User: The target is an ArsR family DNA-binding transcriptional regulator from Actinomycetes: MNDTVRLTEEQAELFATWFHSLADPTRMRILNLLASGEHEMNVGDIVAALGLKQSTTSHHLKVLHDVGFVLRRREGTQTYHSVNRSCLERFPTAADMVMGRFRARSEAVSPGWLAG

The starting antibody Fv, numbered sequentially along each chain, is: VH: QVQLVQSGAEVKKPGSSVKVSCKASGGTISIYRISWVRQAPGQGLEWMGWILSYRGKTNYAQKFQGRVIITADESSNTAYMELNSLKSEDTAVYYCAKLSFGILDDPNFDVFFYFAIWGQGTMVTVSS VL: DIVLTQTPLSLPVSLGDQASISCRSSQSLLDSNGNNRLHWYLQKPGQSPKLLIYKASNRASGVPDRFSGSGSGTDFTLKISRVEAEDLGVYFCSQSLEGKPFTFGAGTKLELK

Modelled complex:
């Protein structure tokens, strides 16, 4: 099958923002930790698991949250972080589109509207 | 969530300049496309331009080209709009607004921009 | 610049009425992909604008199905089938045609009679 997919300006801007937010080894490690786990984590849990500084970890979580990769839930004075599974499931498609790798889109499970 | 808080009202004389600030909280201004939009009394909204600071990009509406300067300071998480050579018709409420992405629920990964978050507005009055 | 002309500028209604708001563009808003780059926002008093309809006819997430958008090219309509109190406020059309400055309609104030 030979379908040429051209990025719209909006798609390119979104994907550039996503890739920029991941262009940091520490942010990749944090996202991978949250994506691999079964439970949400507060900042202290993440700091302990990855051997990071708390202020640095909070900054990276803010960046990841701003682009929609990480969700936040407050419980009392604690904030818990989890991966946004909707974005995680859609990210490989974005990478494929940038690389010009086409495939049928009929199998995508769309999570509904996301603001980014 | 993300909030945009603008500087206070200003009264200016014709020929002078104004610089309005827009501080982001709960987010990171360098990765946002921040637009400036104004509304003169009894008039509609008028887009002035935007900045996307992590890419070093600005874009100005033709009407304001040469008179408007939009900047951002990442250390203070603040965007600025400066309008020079003020005239009485520049009397308006000036808003900063964040463009966000809407991702459509479809297999084509359709995306569109919309103005998601607005500052409270800054009244600028230009009078002799 | 693309001029968007909204009519009416003020629309007094009773709760339960149907409401209809028009937005006419000075040039076609169809892009090369066949999408109408026309969007509708509602600004309630004291609040920031919220997106209602994107690309002429698609409801944003969480928008009730009593809101519908229609039209293509230069002529667009927003309809509310039964107005509720929470629908009161100012409605703006906006265009986002690629390569053009963003522009907005003057707004339509939906208010009680």
């Amino acid at each position: 099958m030979n379908d040429t997919v051209r990025l719209t300006e909006e798609q390119a801007e979104l994907f550039a923002t996503w890739f920029h937010s991941l262009a940091d080894p520490t942010r990749m490690r944090i996202l991978n930790l949250l994506a691999s786990g079964e439970h949400e984590m507060n900042v202290g849990d993440i700091v302990a698991a990855l051997g990071l500084k708390q202020s640095t970890t909070s900054h990276h979580l803010k960046v990841l949250h701003d682009v929609g990769f990480v969700l936040r839930r407050r419980e009392g004075t604690q904030t818990y972080h989890s991966v946004n599974r909707s974005c995680l499931e859609r990210f490989p498609t974005a990478a494929d589109m940038v690389m010009g790798r086409f495939r049928a889109r009929s199998e995508a499970v769309s999570p509904g509207w996301l603001a980014g | 969530q993300v909030q945009l808080v603008q500087s206070g009202a200003e009264v200016k004389k014709p020929g002078s300049s104004v610089k309005v600030s827009c501080k982001a909280s709960g987010g990171t201004i360098s990765i946002y496309r921040i637009s400036w939009v104004r509304q003169a009394p009894g008039q509609g909204l008028e887009w002035m331009g935007w900045i996307l600071s992590y890419r070093g990009k600005t874009n100005y509406a033709q009407k304001f080209q040469g008179r408007v300067i939009i900047t951002a300071d990442e250390s203070s998480n603040t965007a600025y709009m400066e309008l020079n050579s003020l005239k009485s018709e520049d009397t308006a409420v000036y808003y900063c607004a964040k463009l966000s992405f809407g991702i459509l629920d479809d297999p084509n990964f359709d995306v569109f921009f919309y103005f998601a978050i607005w500052g409270q507005g800054t009244m600028v009055t230009v009078s002799s | 610049d693309i001029v968007l002309t909204q009519t009416p500028l003020s629309l007094p209604v009773s709760l339960g009425d149907q409401a209809s708001i028009s937005c006419r563009s000075s040039q076609s808003l169809l892009d090369s992909n066949g999408n109408n780059r026309l969007h509708w926002y509602l600004q309630k008093p004291g609040q920031s604008p919220k997106l209602l309809i994107y690309k002429a006819s698609n409801r944003a997430s969480g928008v009730p199905d009593r809101f519908s958008g229609s039209g293509s090219g230069t002529d667009f309509t927003l309809k509310i089938s039964r107005v509720e109190a929470e629908d009161l406020g100012v409605y703006f059309c906006s265009q986002s045609l690629e390569g053009k400055p963003f522009t907005f309609g003057a707004g339509t104030k939906l208010e009680l009679k």

How does it sit?

Reply: It has no reliably predicted placement on the target. All structures and binding changes here are computed, and none is confirmed by measurement. Each mutant is compared with the template, the best design so far.

User: What does heavy-chain D110Y do?

Reply: It ranks worse. An aromatic ring replaces a CDR-H3 acid, but neither version docks convincingly, so contacts cannot explain why.

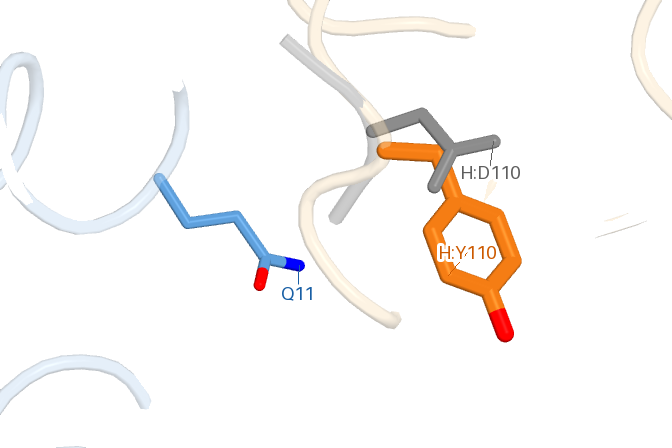
Heavy-chain D110Y near target Q11, with the old side chain gray, the new one orange and target residues blue. Throughout, dashed lines are the polar contacts of just the one model drawn; only those that persist from model to model count as bonds in the text.

User: And light-chain R37K?

Reply: This mutant underperforms in silico. CDR-L1 keeps its positive charge but loses a guanidinium group, and the placement stays uncertain.

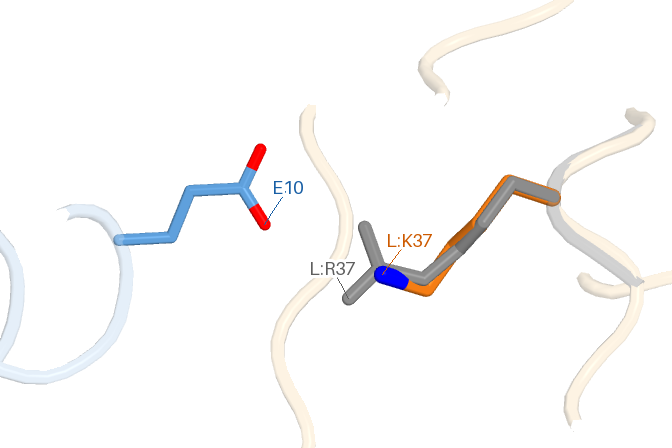
Light-chain R37K near target E10, with the old binder overlaid on the new pose.

User: Heavy-chain F113G?

Reply: It is predicted to impair binding. Glycine removes a ring and may loosen CDR-H3, though no dependable pose supports that inference.

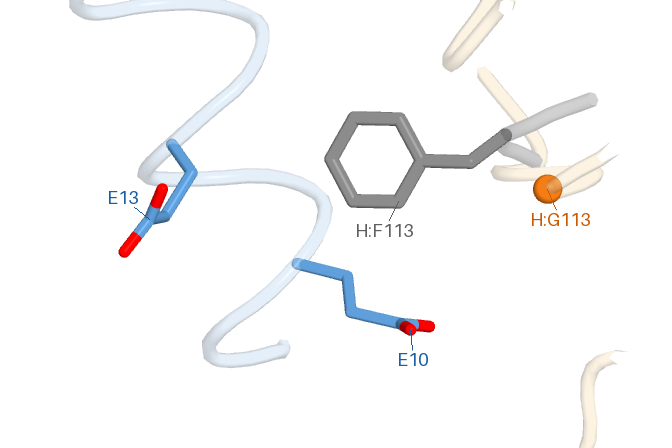
Heavy-chain F113G near target E10 and E13.

User: What about heavy-chain Y54A?

Reply: Trimming this CDR-H2 tyrosine is computed to be unfavorable. Its ring and hydroxyl go, and the docking remains unresolved.

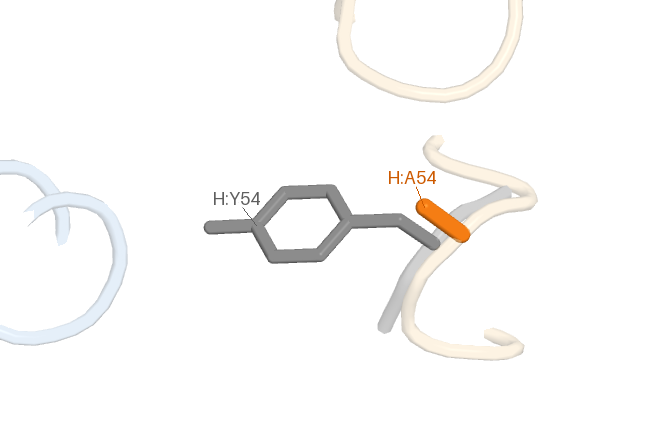
Heavy-chain Y54A, with the old binder overlaid on the new pose and no target residue close enough to draw.

User: Heavy-chain T28W?

Reply: It ranks worse. A small polar CDR-H1 residue becomes bulky, with no trustworthy contacts to interpret.

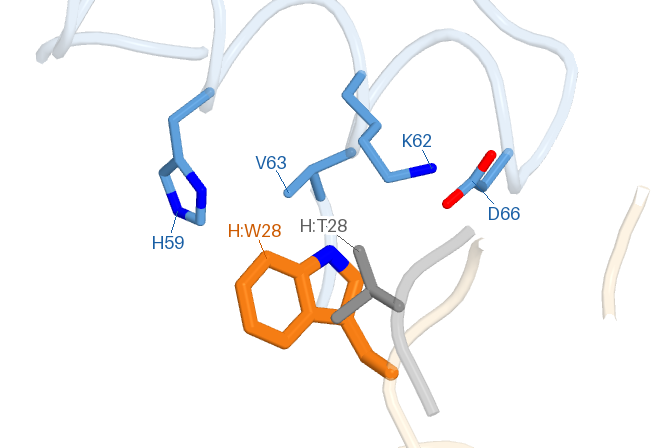
Heavy-chain T28W near target H59, K62, V63 and D66.

User: Heavy-chain L104D?

Reply: The mutant outperforms the start in silico and becomes the template. A credible pose emerges, with the backbone of this CDR-H3 aspartate hydrogen-bonding to target R90. The carboxylate has no evident partner, so it may help by shaping the loop or replacing an exposed hydrophobic group.

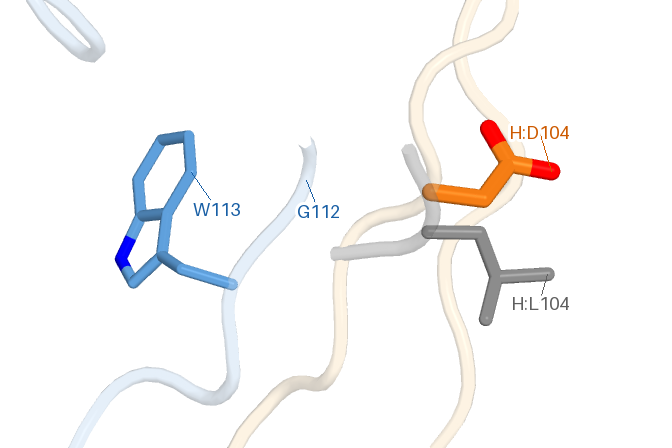
Heavy-chain L104D near target G112 and W113.

User: How about heavy-chain F101Y/F109L?

Reply: The pair is predicted to improve binding, and both CDR-H3 substitutions carry forward. F101 lay against target E13 and L14. Tyrosine keeps L14 and a backbone hydrogen bond with A115, contacts W18, W113 and A115, and adds a hydrogen bond to W18, plausibly through its hydroxyl.

At 109, leucine retains target F15, R90 and T93 and trades W18 for A94 and M97, a largely nonpolar patch. Elsewhere, heavy-chain D105 gains a salt bridge with target R90, while CDR-H1 loses backbone hydrogen bonds. Neither substitution can be credited alone.

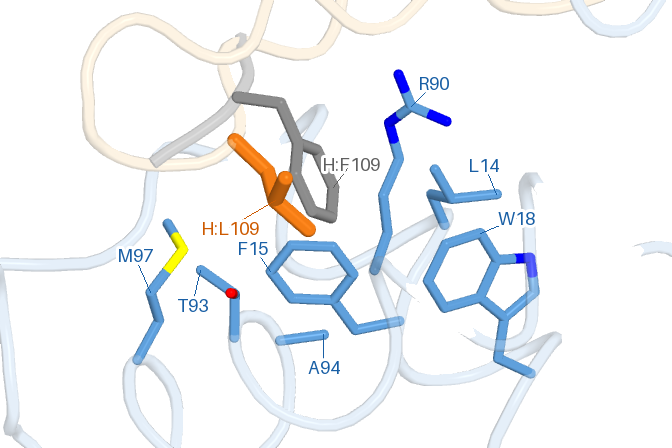
Heavy-chain F109L among target L14, F15, W18, R90, T93, A94 and M97.

User: Heavy-chain D110N?

Reply: It ranks about level, so the template stays. Acid and amide both just graze target Q11, suggesting the charge matters little in this template. Heavy-chain D105 loses its salt bridge while T28 regains a backbone hydrogen bond, changes that may offset each other.

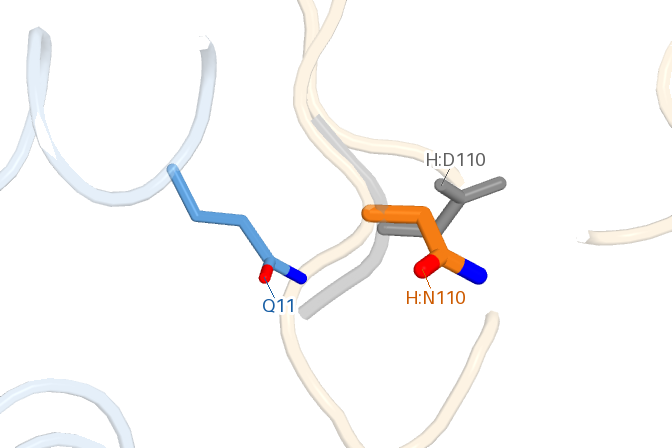
Heavy-chain D110N near target Q11.

User: Heavy-chain L109W with light-chain Y54K?

Reply: Together they rank far worse, and the pose becomes unreliable. Tryptophan may overfill leucine's site around target F15 and M97, while lysine removes a framework ring that rested on target L114. Either could be responsible.

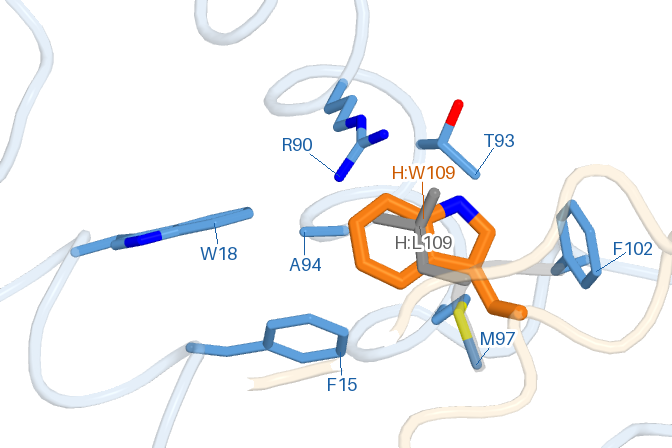
Heavy-chain L109W among target F15, W18, R90, T93, A94, M97 and F102.

User: Heavy-chain Y32K/N108W?

Reply: This is computed to be highly unfavorable, leaving no dependable placement. Y32 in CDR-H1 only brushed target D66, whereas N108 in CDR-H3 contacted M97, F102 and R103 and hydrogen-bonded to the R103 backbone. Tryptophan might not fit there, but the two effects cannot be separated.

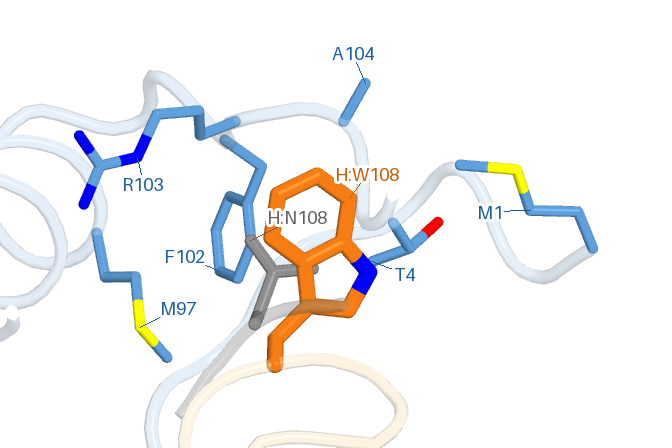
Heavy-chain N108W near target M1, T4, M97, F102, R103 and A104.

User: What does heavy-chain D106P do?

Reply: It ranks better and joins the template. The aspartate's salt bridge with target R105 gives way to proline packing against R90 and T93. The ring may also stiffen CDR-H3 in a suitable shape. Heavy-chain S100 gains a hydrogen bond to the target A115 backbone, and CDR-H1 engages D66 more closely, although some packing elsewhere is lost.

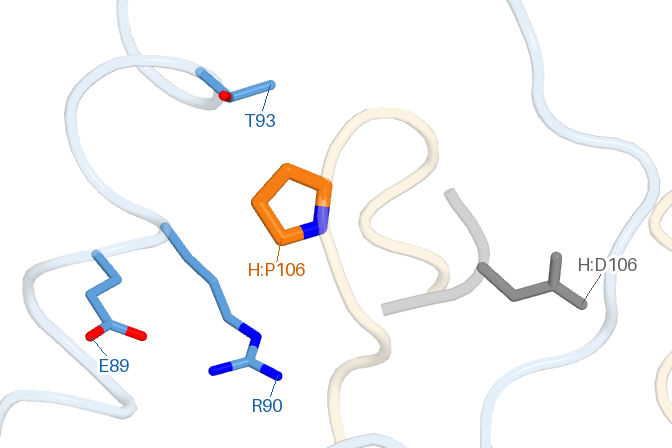
Heavy-chain D106P near target E89, R90 and T93, with the old binder overlaid on the new pose.

User: And heavy-chain P107E?

Reply: It underperforms badly in silico. Proline nestled against target R103, A104 and S106, but glutamate only skims T93, R103 and S106. Heavy-chain D104 and D105 also lose their bonds to target R90, suggesting that the proline supports the neighboring loop.

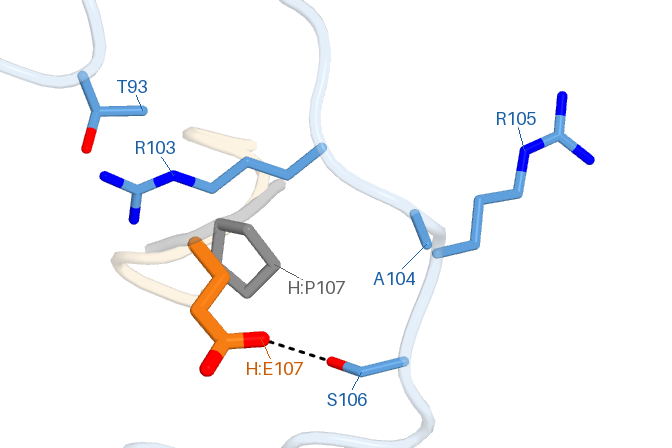
Heavy-chain P107E near target T93, R103, A104, R105 and S106.

User: Heavy-chain R33K?

Reply: This CDR-H1 substitution is computed to be favorable and is kept. Lysine preserves the salt bridge with target E13 and also packs against it, perhaps because its slimmer tip fits more closely. Nearby, heavy-chain Y32 gains a hydrogen bond to the target D66 backbone.

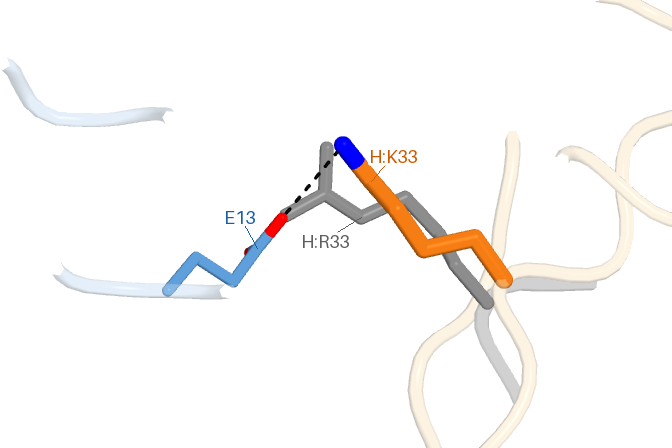
Heavy-chain R33K near target E13.

User: Heavy-chain Y101V with light-chain E98H?

Reply: They are predicted to impair binding severely, and no credible pose remains. Valine cannot reproduce tyrosine's broad packing or its hydrogen bond to target W18. In CDR-L3, E98 hydrogen-bonded to the backbone of target E9 and E10 despite their like charges, so histidine could remove useful bonds along with any repulsion. Their separate contributions are unknown.

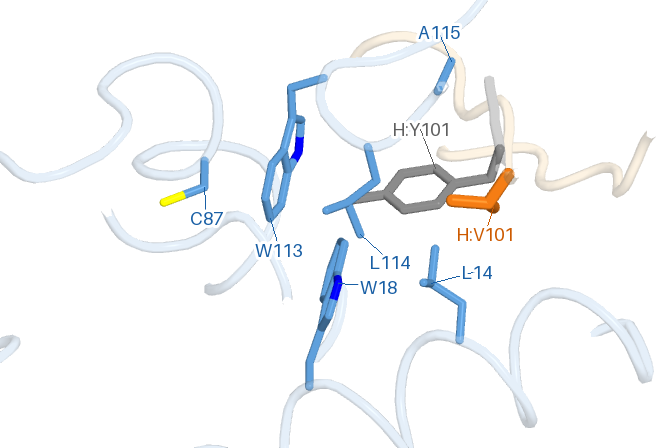
Heavy-chain Y101V among target L14, W18, C87, W113, L114 and A115.

User: Heavy-chain K57H?

Reply: It ranks worse, so the template stands. The CDR-H2 lysine lightly touched target E13, while histidine makes no lasting contact. Losing a positive charge near that acid may explain the drop, though the contact was marginal.

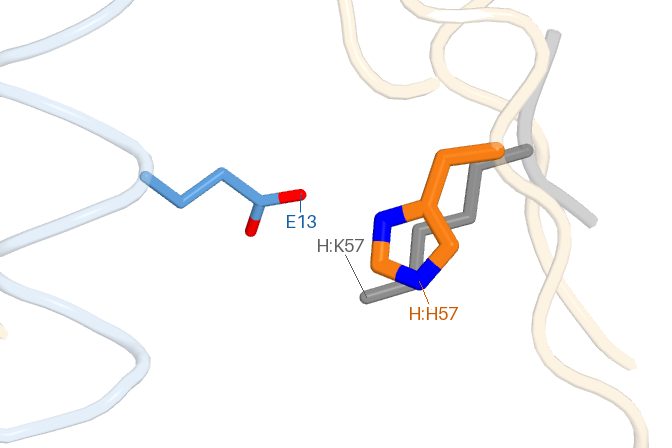
Heavy-chain K57H near target E13.

User: Which design is best overall?

Reply: Heavy-chain R33K/F101Y/L104D/D106P/F109L ranks far better than the start and has a confidently predicted interface: VH: QVQLVQSGAEVKKPGSSVKVSCKASGGTISIYKISWVRQAPGQGLEWMGWILSYRGKTNYAQKFQGRVIITADESSNTAYMELNSLKSEDTAVYYCAKLSYGIDDPPNLDVFFYFAIWGQGTMVTVSS VL: DIVLTQTPLSLPVSLGDQASISCRSSQSLLDSNGNNRLHWYLQKPGQSPKLLIYKASNRASGVPDRFSGSGSGTDFTLKISRVEAEDLGVYFCSQSLEGKPFTFGAGTKLELK

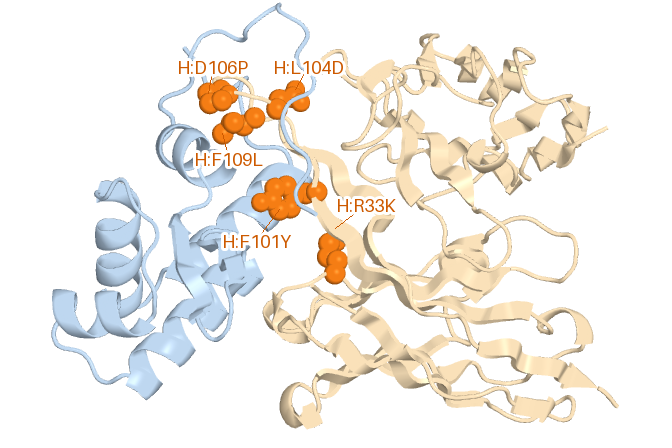
The final complex, with the target pale blue, the binder pale orange and side chains differing from the start as orange spheres.

User: What does this target want from a binder?

Reply: The predictions favor an interface led by CDR-H3. On the heavy chain, that means tyrosine at 101 against target L14, W18 and W113, and a medium-sized hydrophobic residue at 109 against F15, A94 and M97. Between them, they favor aspartate at 104, an acid at 105 facing target R90, and prolines at 106 and 107.

Target E13 suits positive partners, heavy-chain K33 and R55, while target E10 pairs with light-chain R37. Heavy-chain T28 and Y54 supply hydrogen bonds to target D66 and T17 respectively, and light-chain Y54 covers target P111 and L114.

The predictions argue against glutamate at heavy-chain 107, histidine at 57, and stripping the rings from heavy-chain 54 or 113. Tryptophan at heavy-chain 108 or 109 and valine at 101 also look risky, though each appears only alongside another substitution.